# Substitutions in a minibinder against a DUF3887 domain-containing protein

The target was a DUF3887 domain-containing protein from Prevotellaceae.

Target sequence: MIELKHKKYIIGIVLFSALFMGCGQDHQARSLIKDFVKSDMSIEDFDILQWSDIQSAHFVSDSIIQVMRQRAVECRQVKPSTKYHQRTDDLKFIHVKYVTHKDTVKQTFYLDDAMTGIVSFKTD

Starting binder sequence: DEVKKLIKKYIEIMKEMKKAKKEGDEKKKEKVQKEYRDFQEELEKMKEKDPEVYMAILLLNIYFIH

A model of the two together, with the target as the first chain:
Amino acid sequence: MIELKHKKYIIGIVLFSALFMGCGQDHQARSLIKDFVKSDMSIEDFDILQWSDIQSAHFVSDSIIQVMRQRAVECRQVKPSTKYHQRTDDLKFIHVKYVTHKDTVKQTFYLDDAMTGIVSFKTD
Amino acid sequence: DEVKKLIKKYIEIMKEMKKAKKEGDEKKKEKVQKEYRDFQEELEKMKEKDPEVYMAILLLNIYFIH
């Protein structure tokens, strides 16, 4: 009875997590990026044209992440005080294409594997 | 020279990964990822030796990935 209750609870957590990861990851990633663009990049009005699928990143070292973060400040896309989430070993990426008043923008965002926050980004 | 060799190695790594993904060869993907890690170790030695070359190669990597 107690073992069955624990198994049911554990199975419930796994099923909920799987559903959340399957559908919720796209929503979480897209929401994090839109919030980042609005708040950290100070772009109040923009229209999303296209999202890519979420994919596992490769060839992104910690030095590459640091350079991406530094370049964003140098290009005046974010403030030097901008906060980023710490990477995970399984780093994810997604492409976004959006329109501002003047330009179409194409960027690649990198996120932790749990979709908790933005790790870095680059403009394509 | 050393810079030319590093750039050629990076390009070879990128070509091998593209081919491994196209063929679905998981063993080759793992091998190429190890080659990238070894390349990154060599690149990190360049940071103190020639910081301008180091940064140029990092920017090249950022430009070509994903």
């Amino acid at each position: 009875m107690i073992e069955l209750k624990h198994k049911k609870y554990i199975i419930g957590i796994v099923l909920f997590s799987a559903l959340f990861m399957g559908c919720g990851q796209d929503h979480q990633a897209r929401s994090l990026i839109k919030d980042f663009v609005k708040s950290d990049m100070s772009i109040e009005d923009f229209d999303i044209l296209q999202w890519s699928d979420i994919q596992s990143a490769h060839f992104v070292s910690d030095s590459i992440i640091q350079v991406m973060r530094q370049r964003a400040v140098e290009c005046r896309q974010v403030k030097p005080s901008t906060k980023y989430h710490q990477r995970t070993d399984d780093l994810k990426f997604i492409h976004v294409k959006y329109v501002t008043h003047k330009d179409t923008v194409k960027q690649t965002f990198y996120l932790d594997d749990a979709m908790t926050g933005i790790v870095s980004f680059k403009t394509d | 020279d050393e810079v030319k060799k590093l750039i050629k190695k990076y390009i070879e790594i990128m070509k091998e990964m593209k081919k491994a993904k196209k063929e679905g060869d998981e063993k080759k993907k793992e091998k190429v990822q190890k080659e990238y890690r070894d390349f990154q170790e060599e690149l990190e030695k360049m940071k103190e030796k020639d910081p301008e070359v180091y940064m140029a190669i990092l920017l090249l990597n950022i430009y070509f990935i994903h």

All structures and binding effects described here came from computation rather than measurement.

## Trial 1: Q40R+I65F

Q40R+I65F was predicted to impair binding severely relative to the starting design. Binder Q40, in helix 2, had rested against target S61, and the backbone of binder I65, in the C-terminal loop, had hydrogen-bonded to target K122. The variant could not be placed reliably on the target, so its contacts were unknown and neither substitution could be singled out.

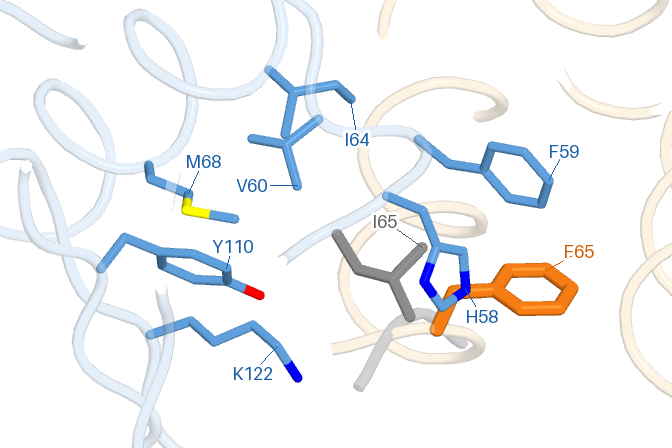
I65F, with the variant laid onto the starting pose, showing the old side chain in gray, the new one in orange and target residues, including V60, I64, Y110 and K122, in blue. In every panel, a dashed line is a polar contact in that particular model; the text goes by what most predictions agree on, which may be fewer bonds.

## Trial 2: Q33F+L59Y

Q33F+L59Y was computed to be unfavorable. In helix 2, binder Q33 had only grazed target F59, whereas phenylalanine packed against target H58 and F59. In helix 3, tyrosine kept the leucine's contact with target R71 and added V67. However, binder I13 and Q40 lost their packing against target F59 and S61, respectively, and binder Y36 lost its hydrogen bond to the F59 backbone. The new rings may have gained contact at the expense of the existing fit.

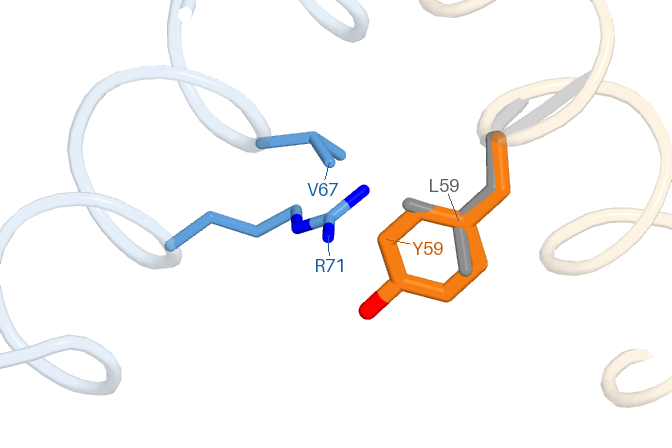
L59Y beside target V67 and R71.

## Trial 3: Y36G+I65V

Y36G+I65V gave a large predicted loss. Binder Y36, in helix 2, had both packed against target F59 and hydrogen-bonded to its backbone, while the binder I65 backbone had bonded to target K122. No dependable model of the new complex emerged. Glycine removes the entire side chain and tends to destabilize helices, making Y36G a plausible cause, though its effect was not separated from that of I65V.

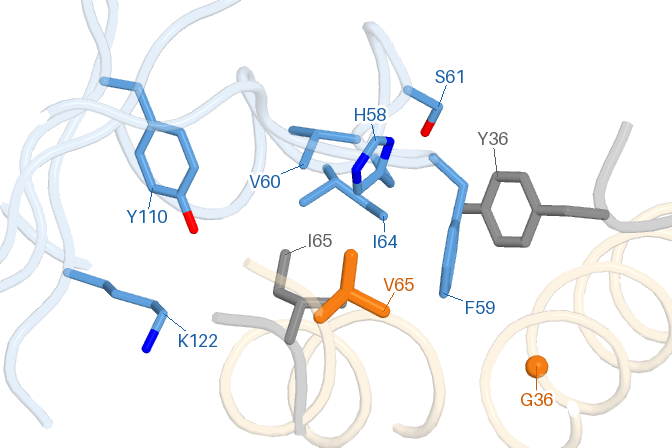
Y36G+I65V with target residues including F59, V60, Y110 and K122.

## Trial 4: I62M+Y63S

I62M+Y63S left predicted binding essentially unchanged and was not retained. Binder I62, in helix 3, had contacted target I64, V67, M68 and K122, with a backbone hydrogen bond to K122; methionine kept only I64 and V67. Binder Y63 had merely brushed target K122, and serine made no consistent contact. Other interactions lapsed too, but gains such as a hydrogen bond from binder Q33 to target H58 and packing of binder I65 against target V60 may have compensated.

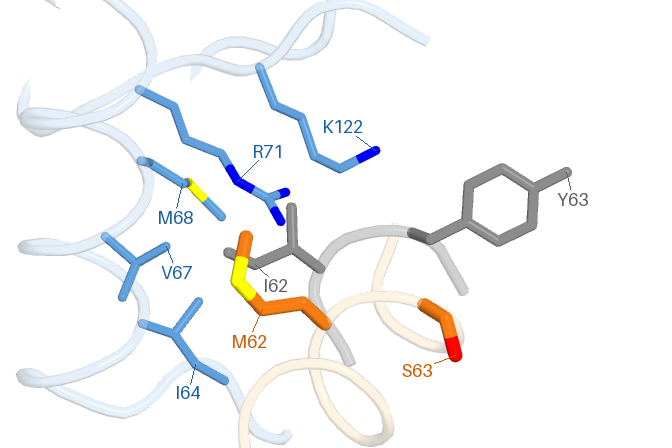
I62M+Y63S near target I64, V67, M68, R71 and K122.

## Trial 5: Y54P+I62R

Y54P+I62R was expected to reduce affinity sharply. In helix 3, binder Y54 had hydrogen-bonded to target S63, and binder I62 had sat against the nonpolar target residues I64, V67 and M68, next to K122. The variant's position on the target was uncertain. Proline can distort a helix, and arginine would bring a positive charge onto a hydrophobic patch beside a lysine, so either could have contributed.

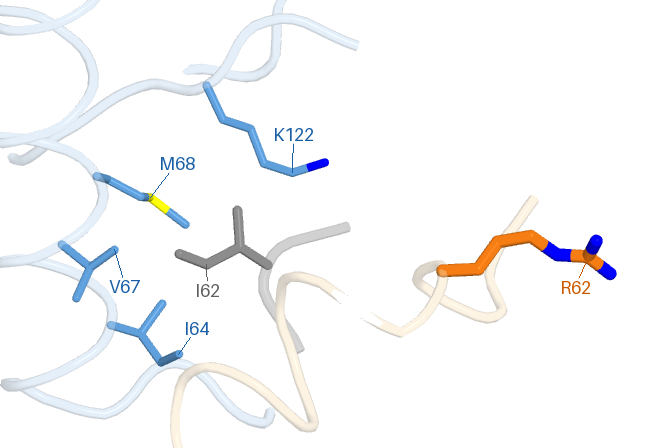
I62R, with the variant laid onto the earlier pose, among target I64, V67, M68 and K122.

## Trial 6: Y36N+H66S

Y36N+H66S was computed to be strongly unfavorable. H66, the binder's last residue, had nestled among target A57, H58, F93 and Y110, hydrogen-bonding to H58 and Y110 and, through its backbone, to target H95. Binder Y36 had engaged target F59 by packing and a hydrogen bond. No reliable pose was obtained. The smaller polar side chains probably could not replace the two rings, but their individual effects were unresolved.

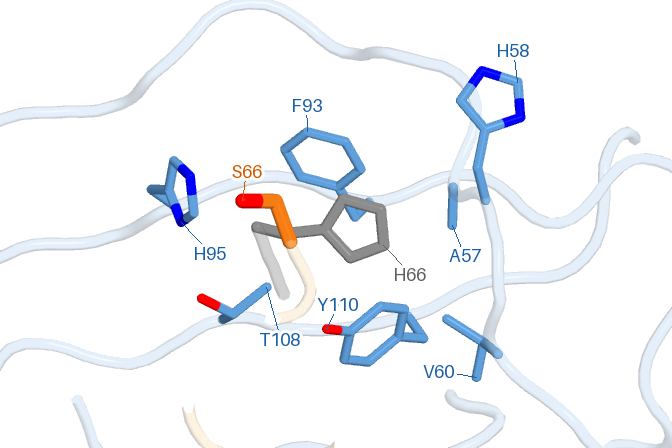
H66S with target residues including A57, H58, F93, H95 and Y110.

## Trial 7: L59K

L59K alone was predicted to impair binding. The binder's leucine in helix 3 had lain against target R71, whereas lysine made only marginal contact with it. Reduced packing or the proximity of two positive charges may have been costly in the context of the starting sequence.

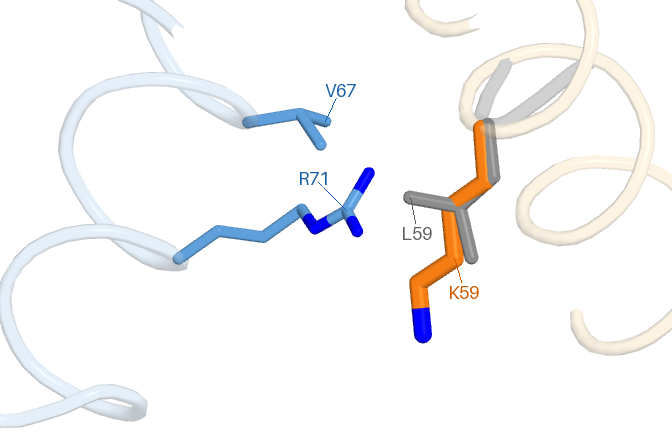
L59K next to target V67 and R71.

## Trial 8: M55L+I65M

M55L+I65M produced a predicted loss. At binder position 55, in helix 3, leucine preserved the contact with target V67. Methionine at position 65 kept the backbone hydrogen bond to target K122 and added packing across target V60, I64, M68, Y110 and K122. Neighboring binder H66 gained a backbone hydrogen bond to target Y110 but lost its contact with target A57 and its hydrogen bonds to H58. Disturbing the terminal histidine may have outweighed the added packing.

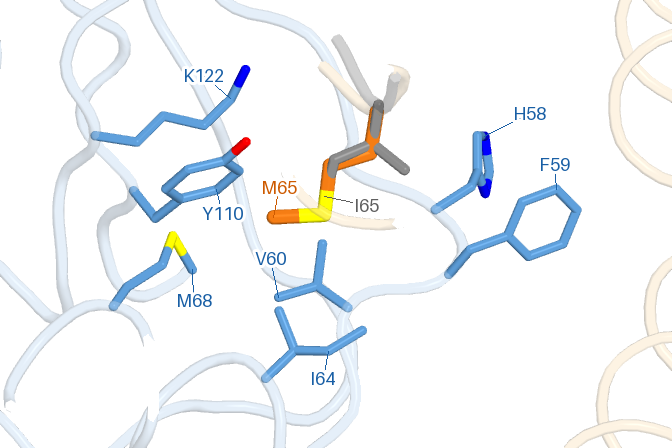
I65M among target residues including V60, I64, M68, Y110 and K122.

## Trial 9: N61M

N61M was expected to enhance affinity, and the variant replaced the starting sequence as the working design. Binder N61, in helix 3, had hydrogen-bonded to the backbone of target F59 and touched target I64. Methionine kept only the I64 contact, for which a nonpolar side chain was plausibly better suited.

The surrounding contacts also shifted. Binder Y10 replaced Y36 as a hydrogen-bond partner of the target F59 backbone, and binder L58 and I65 gained packing against target V67 and V60, respectively. Binder M14 and Q40 lost theirs against target F59 and S61. The benefit may therefore have come partly from a wider adjustment of the interface.

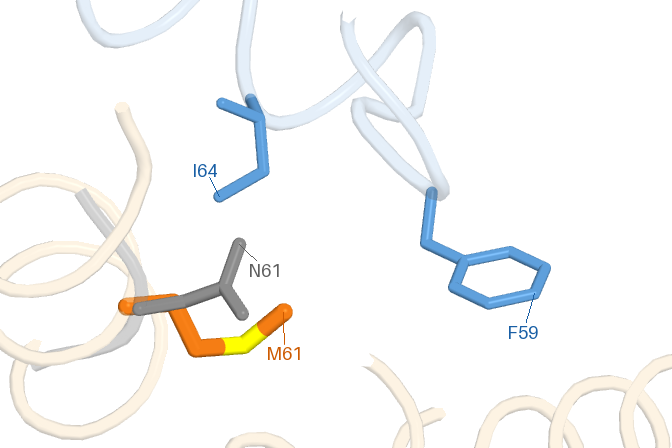
N61M beside target F59 and I64.

## Trial 10: M14F

Added to the working design carrying N61M, M14F was computed to be unfavorable. Binder M14, in helix 1, had only skimmed target H58 and F59, while phenylalanine packed against H58. This closer contact did not explain the outcome.

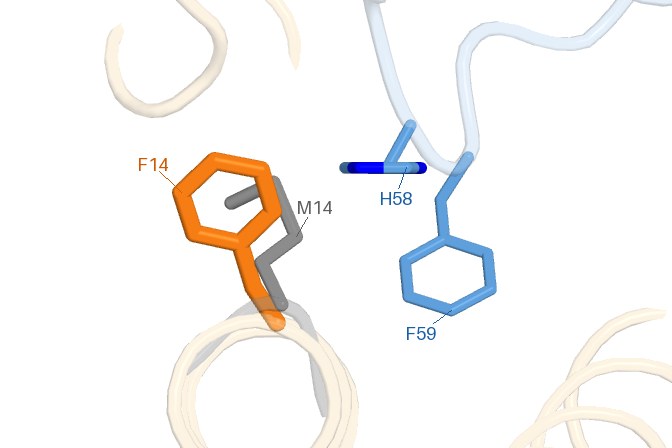
M14F near target H58 and F59.

## Trial 11: Y36S

Y36S was predicted to impair binding greatly. Serine still contacted target F59, as the tyrosine had, but binder Y10 lost its hydrogen bond to the F59 backbone, and binder K21 lost both its packing and its hydrogen bond with target H58. New hydrogen bonds from binder Q33 to target H58 and binder E44 to target S63 did not make up the difference. This single substitution suggested that the tyrosine's bulk supported the binder's fit around target H58 and F59.

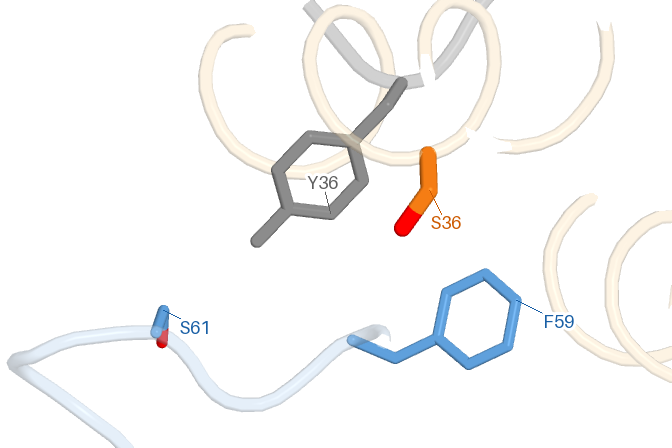
Y36S with target F59 and S61.

## Trial 12: M17Y+I62V

M17Y+I62V was computed to be roughly neutral, and the working design stayed as it was. In helix 1, tyrosine retained the methionine's contacts with target H58 and F59. Valine likewise retained the isoleucine's contacts with target I64, V67, M68 and K122. Binder H66 gained interactions with target A57, H58 and H95 but lost its backbone bond to Y110, while binder K21 and M55 lost packing. Opposing effects may have canceled out.

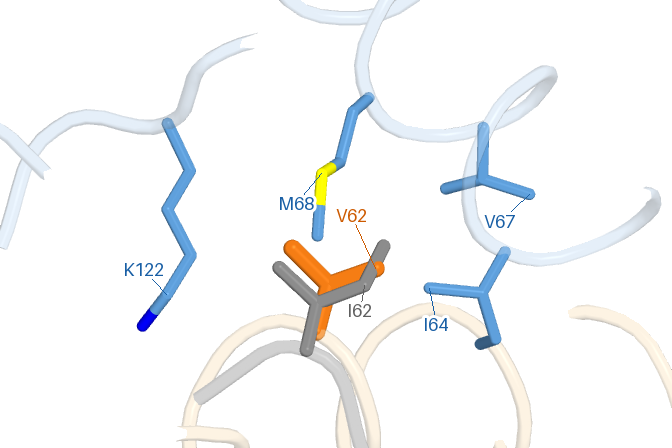
I62V among target I64, V67, M68 and K122.

## Trial 13: L59K+I62V

L59K+I62V yielded a predicted gain, and both substitutions joined N61M in the working design. Lysine gave up the leucine's packing against target R71 and only grazed target V67. Valine preserved the contacts with target I64, V67, M68 and K122, including the backbone hydrogen bond. In helix 1, binder M14 now packed against target H58 and F59, and binder K21 bonded to the backbone of target S56. Binder Y10 lost its bond to target F59, and binder M55 and L58 lost packing against target V67 and I64, respectively.

The smaller valine may have let the binder settle differently. However, L59K alone had been unfavorable before N61M was present, and I62V had been part of a neutral pair, so neither could be credited individually.

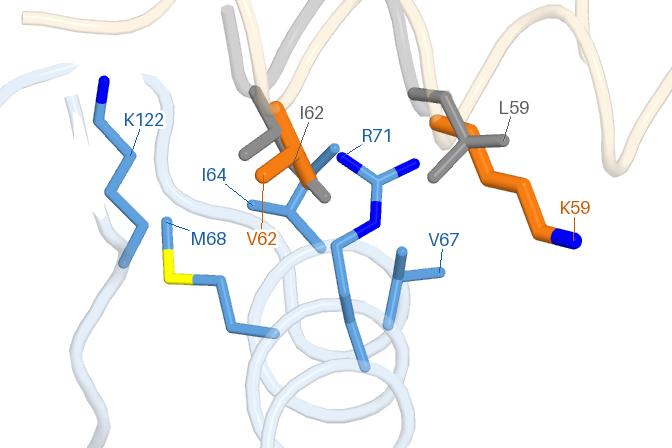
L59K+I62V with target I64, V67, M68, R71 and K122.

## Trial 14: K18E+L58M

Relative to the new working design, K18E+L58M was expected to reduce affinity substantially. Binder position 18, in helix 1, made only glancing contact with target H58 before and after the charge reversal. In helix 3, position 58 exchanged target V67 for S63 and I64. Binder V62 lost its contact with target I64, binder M14 its packing against target H58, and binder K21 its bond to target S56. Methionine may have competed with V62 for the same surface, although an electrostatic effect of K18E could not be excluded.

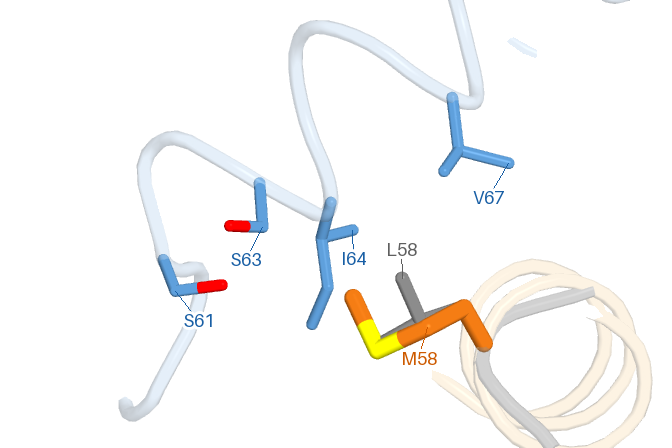
L58M beside target S61, S63, I64 and V67.

## Trial 15: V62M+H66Y

V62M+H66Y resulted in a large predicted loss. Methionine kept target V67 and M68 and reached R71, but lost I64 and K122, including the backbone hydrogen bond. Where the histidine had packed among target A57, H58, F93 and Y110, tyrosine packed only against F93, with a hydrogen bond from its backbone to Y110. Because methionine at position 62 had been tolerated in trial 4, H66Y was the likelier cause, though it was not tested alone.

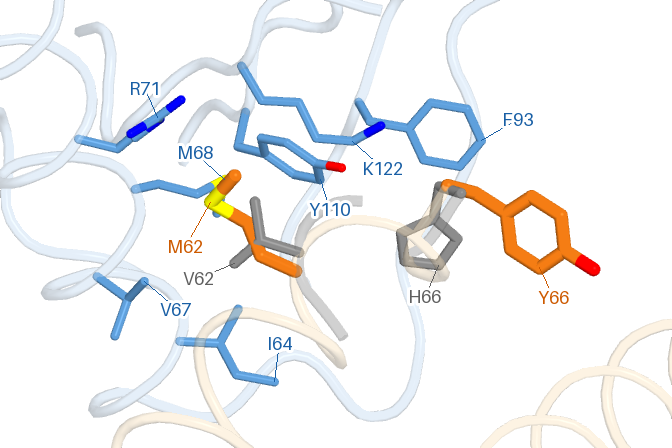
V62M+H66Y with target residues including V67, M68, R71, F93 and Y110.

## Trial 16: M17Y

On its own, M17Y was computed to be unfavorable. Tyrosine contacted target H58 and F59 just as methionine had, but nearby binder M14 lost its packing against both, and binder K21 lost its bond to the target S56 backbone. Binder Y10 regained its bond to target F59, and binder L58 its contact with target I64. The rigid ring may have kept its helix 1 neighbors from approaching the target closely.

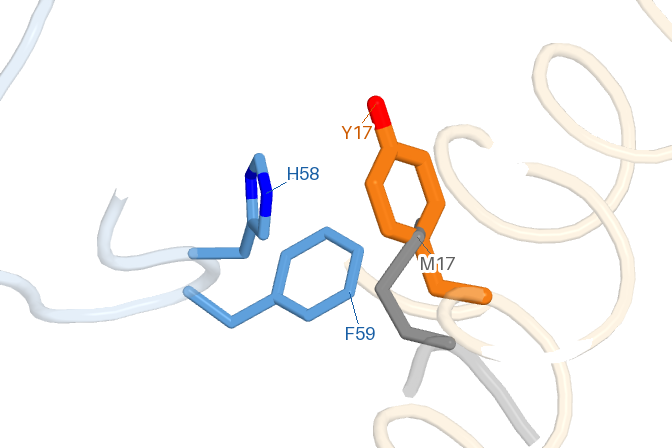
M17Y next to target H58 and F59.

## Trial 17: M17Y+K49A

M17Y+K49A was predicted to impair binding. Binder position 49, in helix 2, had no persistent target contact as either lysine or alanine. Tyrosine again took the methionine's place against target H58 and F59, with the same surrounding gains and losses as in trial 16. This pointed to M17Y as the cause, with no evident rescue by K49A.

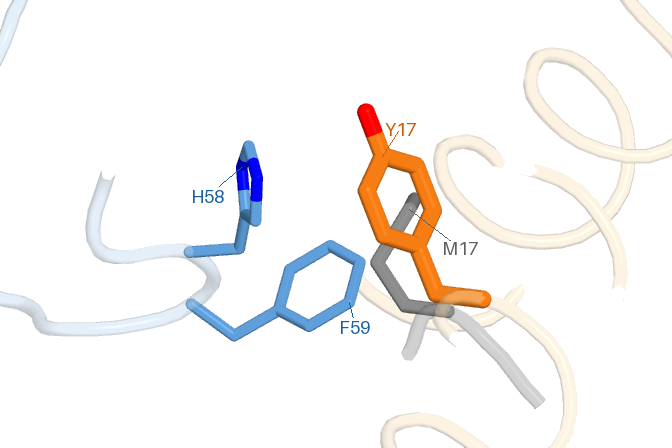
M17Y in the double variant, with target H58 and F59.

## Trial 18: M14L+E26K

M14L+E26K was expected to reduce affinity. Binder M14 had spanned target H58 and F59, whereas leucine reached only F59. Binder position 26, in helix 2, had no stable target contact with either charge. Binder Q33 lost its packing against target F59, although binder Y10 and L58 recovered their interactions with target F59 and I64. Leucine's shorter reach was a plausible cause, but the charge reversal could also have mattered.

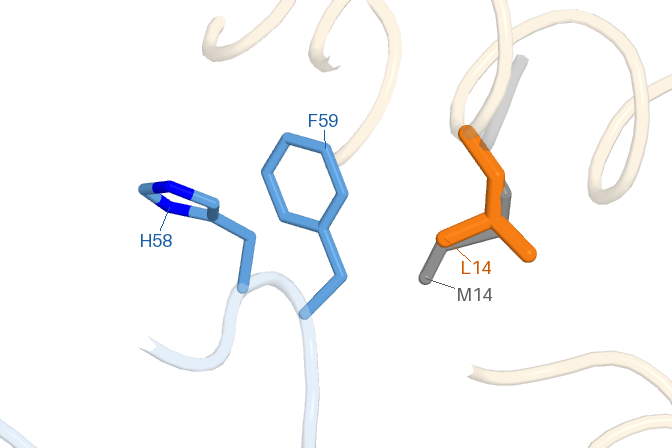
M14L beside target H58 and F59.

## Trial 19: I13F

I13F led to a predicted loss. Both side chains at this helix 1 position lay against target F59, and binder Y10 gained packing and a hydrogen bond there. Binder M14 and Q33, however, lost their packing against target H58 and F59, respectively, and the binder V62 backbone no longer bonded to target K122. Extra bulk near F59 may have shifted the binder enough to affect all three helices.

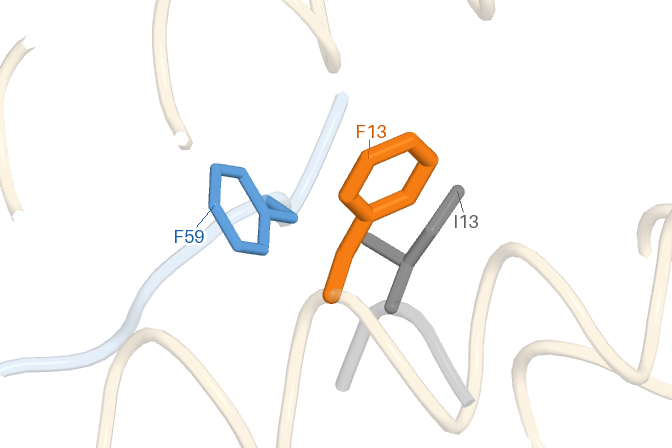
I13F against target F59.

## Final design and predicted preferences of the target

The best design was that of trial 13, carrying L59K+N61M+I62V. It showed a large predicted gain over the starting design, and its interface was modeled with confidence.

Final binder sequence: DEVKKLIKKYIEIMKEMKKAKKEGDEKKKEKVQKEYRDFQEELEKMKEKDPEVYMAILKLMVYFIH

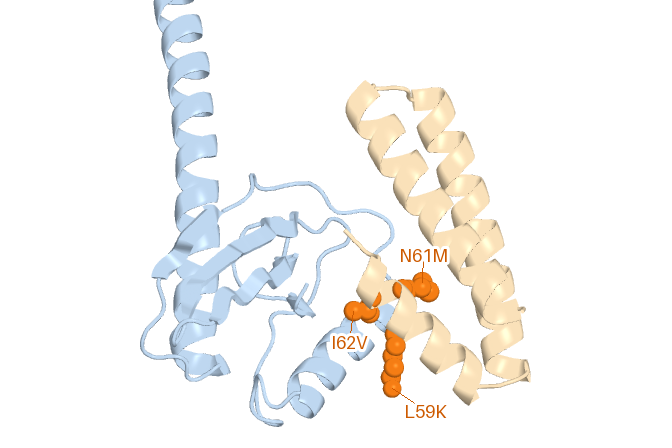
The whole final complex, with the target in pale blue, the binder in pale orange and the side chains changed by L59K+N61M+I62V as orange spheres.

Around target H58 and F59, the predictions favored nonpolar, nonaromatic side chains from helix 1: binder I13, M14 and M17. An aromatic replacement at each was unfavorable. Binder K21 added hydrogen bonds to target H58 and the S56 backbone, while binder V32, Q33 and Y36 met target F59 from helix 2. Position 36 favored tyrosine, which also hydrogen-bonded to the F59 backbone in the final model; every variant with a smaller residue there showed a large predicted loss.

On the target helix bearing I64, V67 and M68, the predictions favored hydrophobic partners: binder L58, methionine rather than asparagine at 61, and a compact branched residue, valine or isoleucine, at 62. Lysine at 59 appeared in a favorable variant only alongside M61 and V62. The backbones of binder V62 and I65 bonded to target K122, and I65 also covered target V60. Histidine was preferred at position 66, combining packing among target A57, H58, F93 and Y110 with hydrogen bonds to the H58 backbone and Y110.

Overall, the predictions favored keeping the target loop, the target helix and the site around binder H66 engaged together. They argued against shrinking binder Y36, crowding target H58 and F59 with more rings and, on the evidence of paired substitutions, replacing binder H66 or introducing proline at 54 with arginine at 62. An added contact was a poor guide to predicted affinity when it displaced established ones.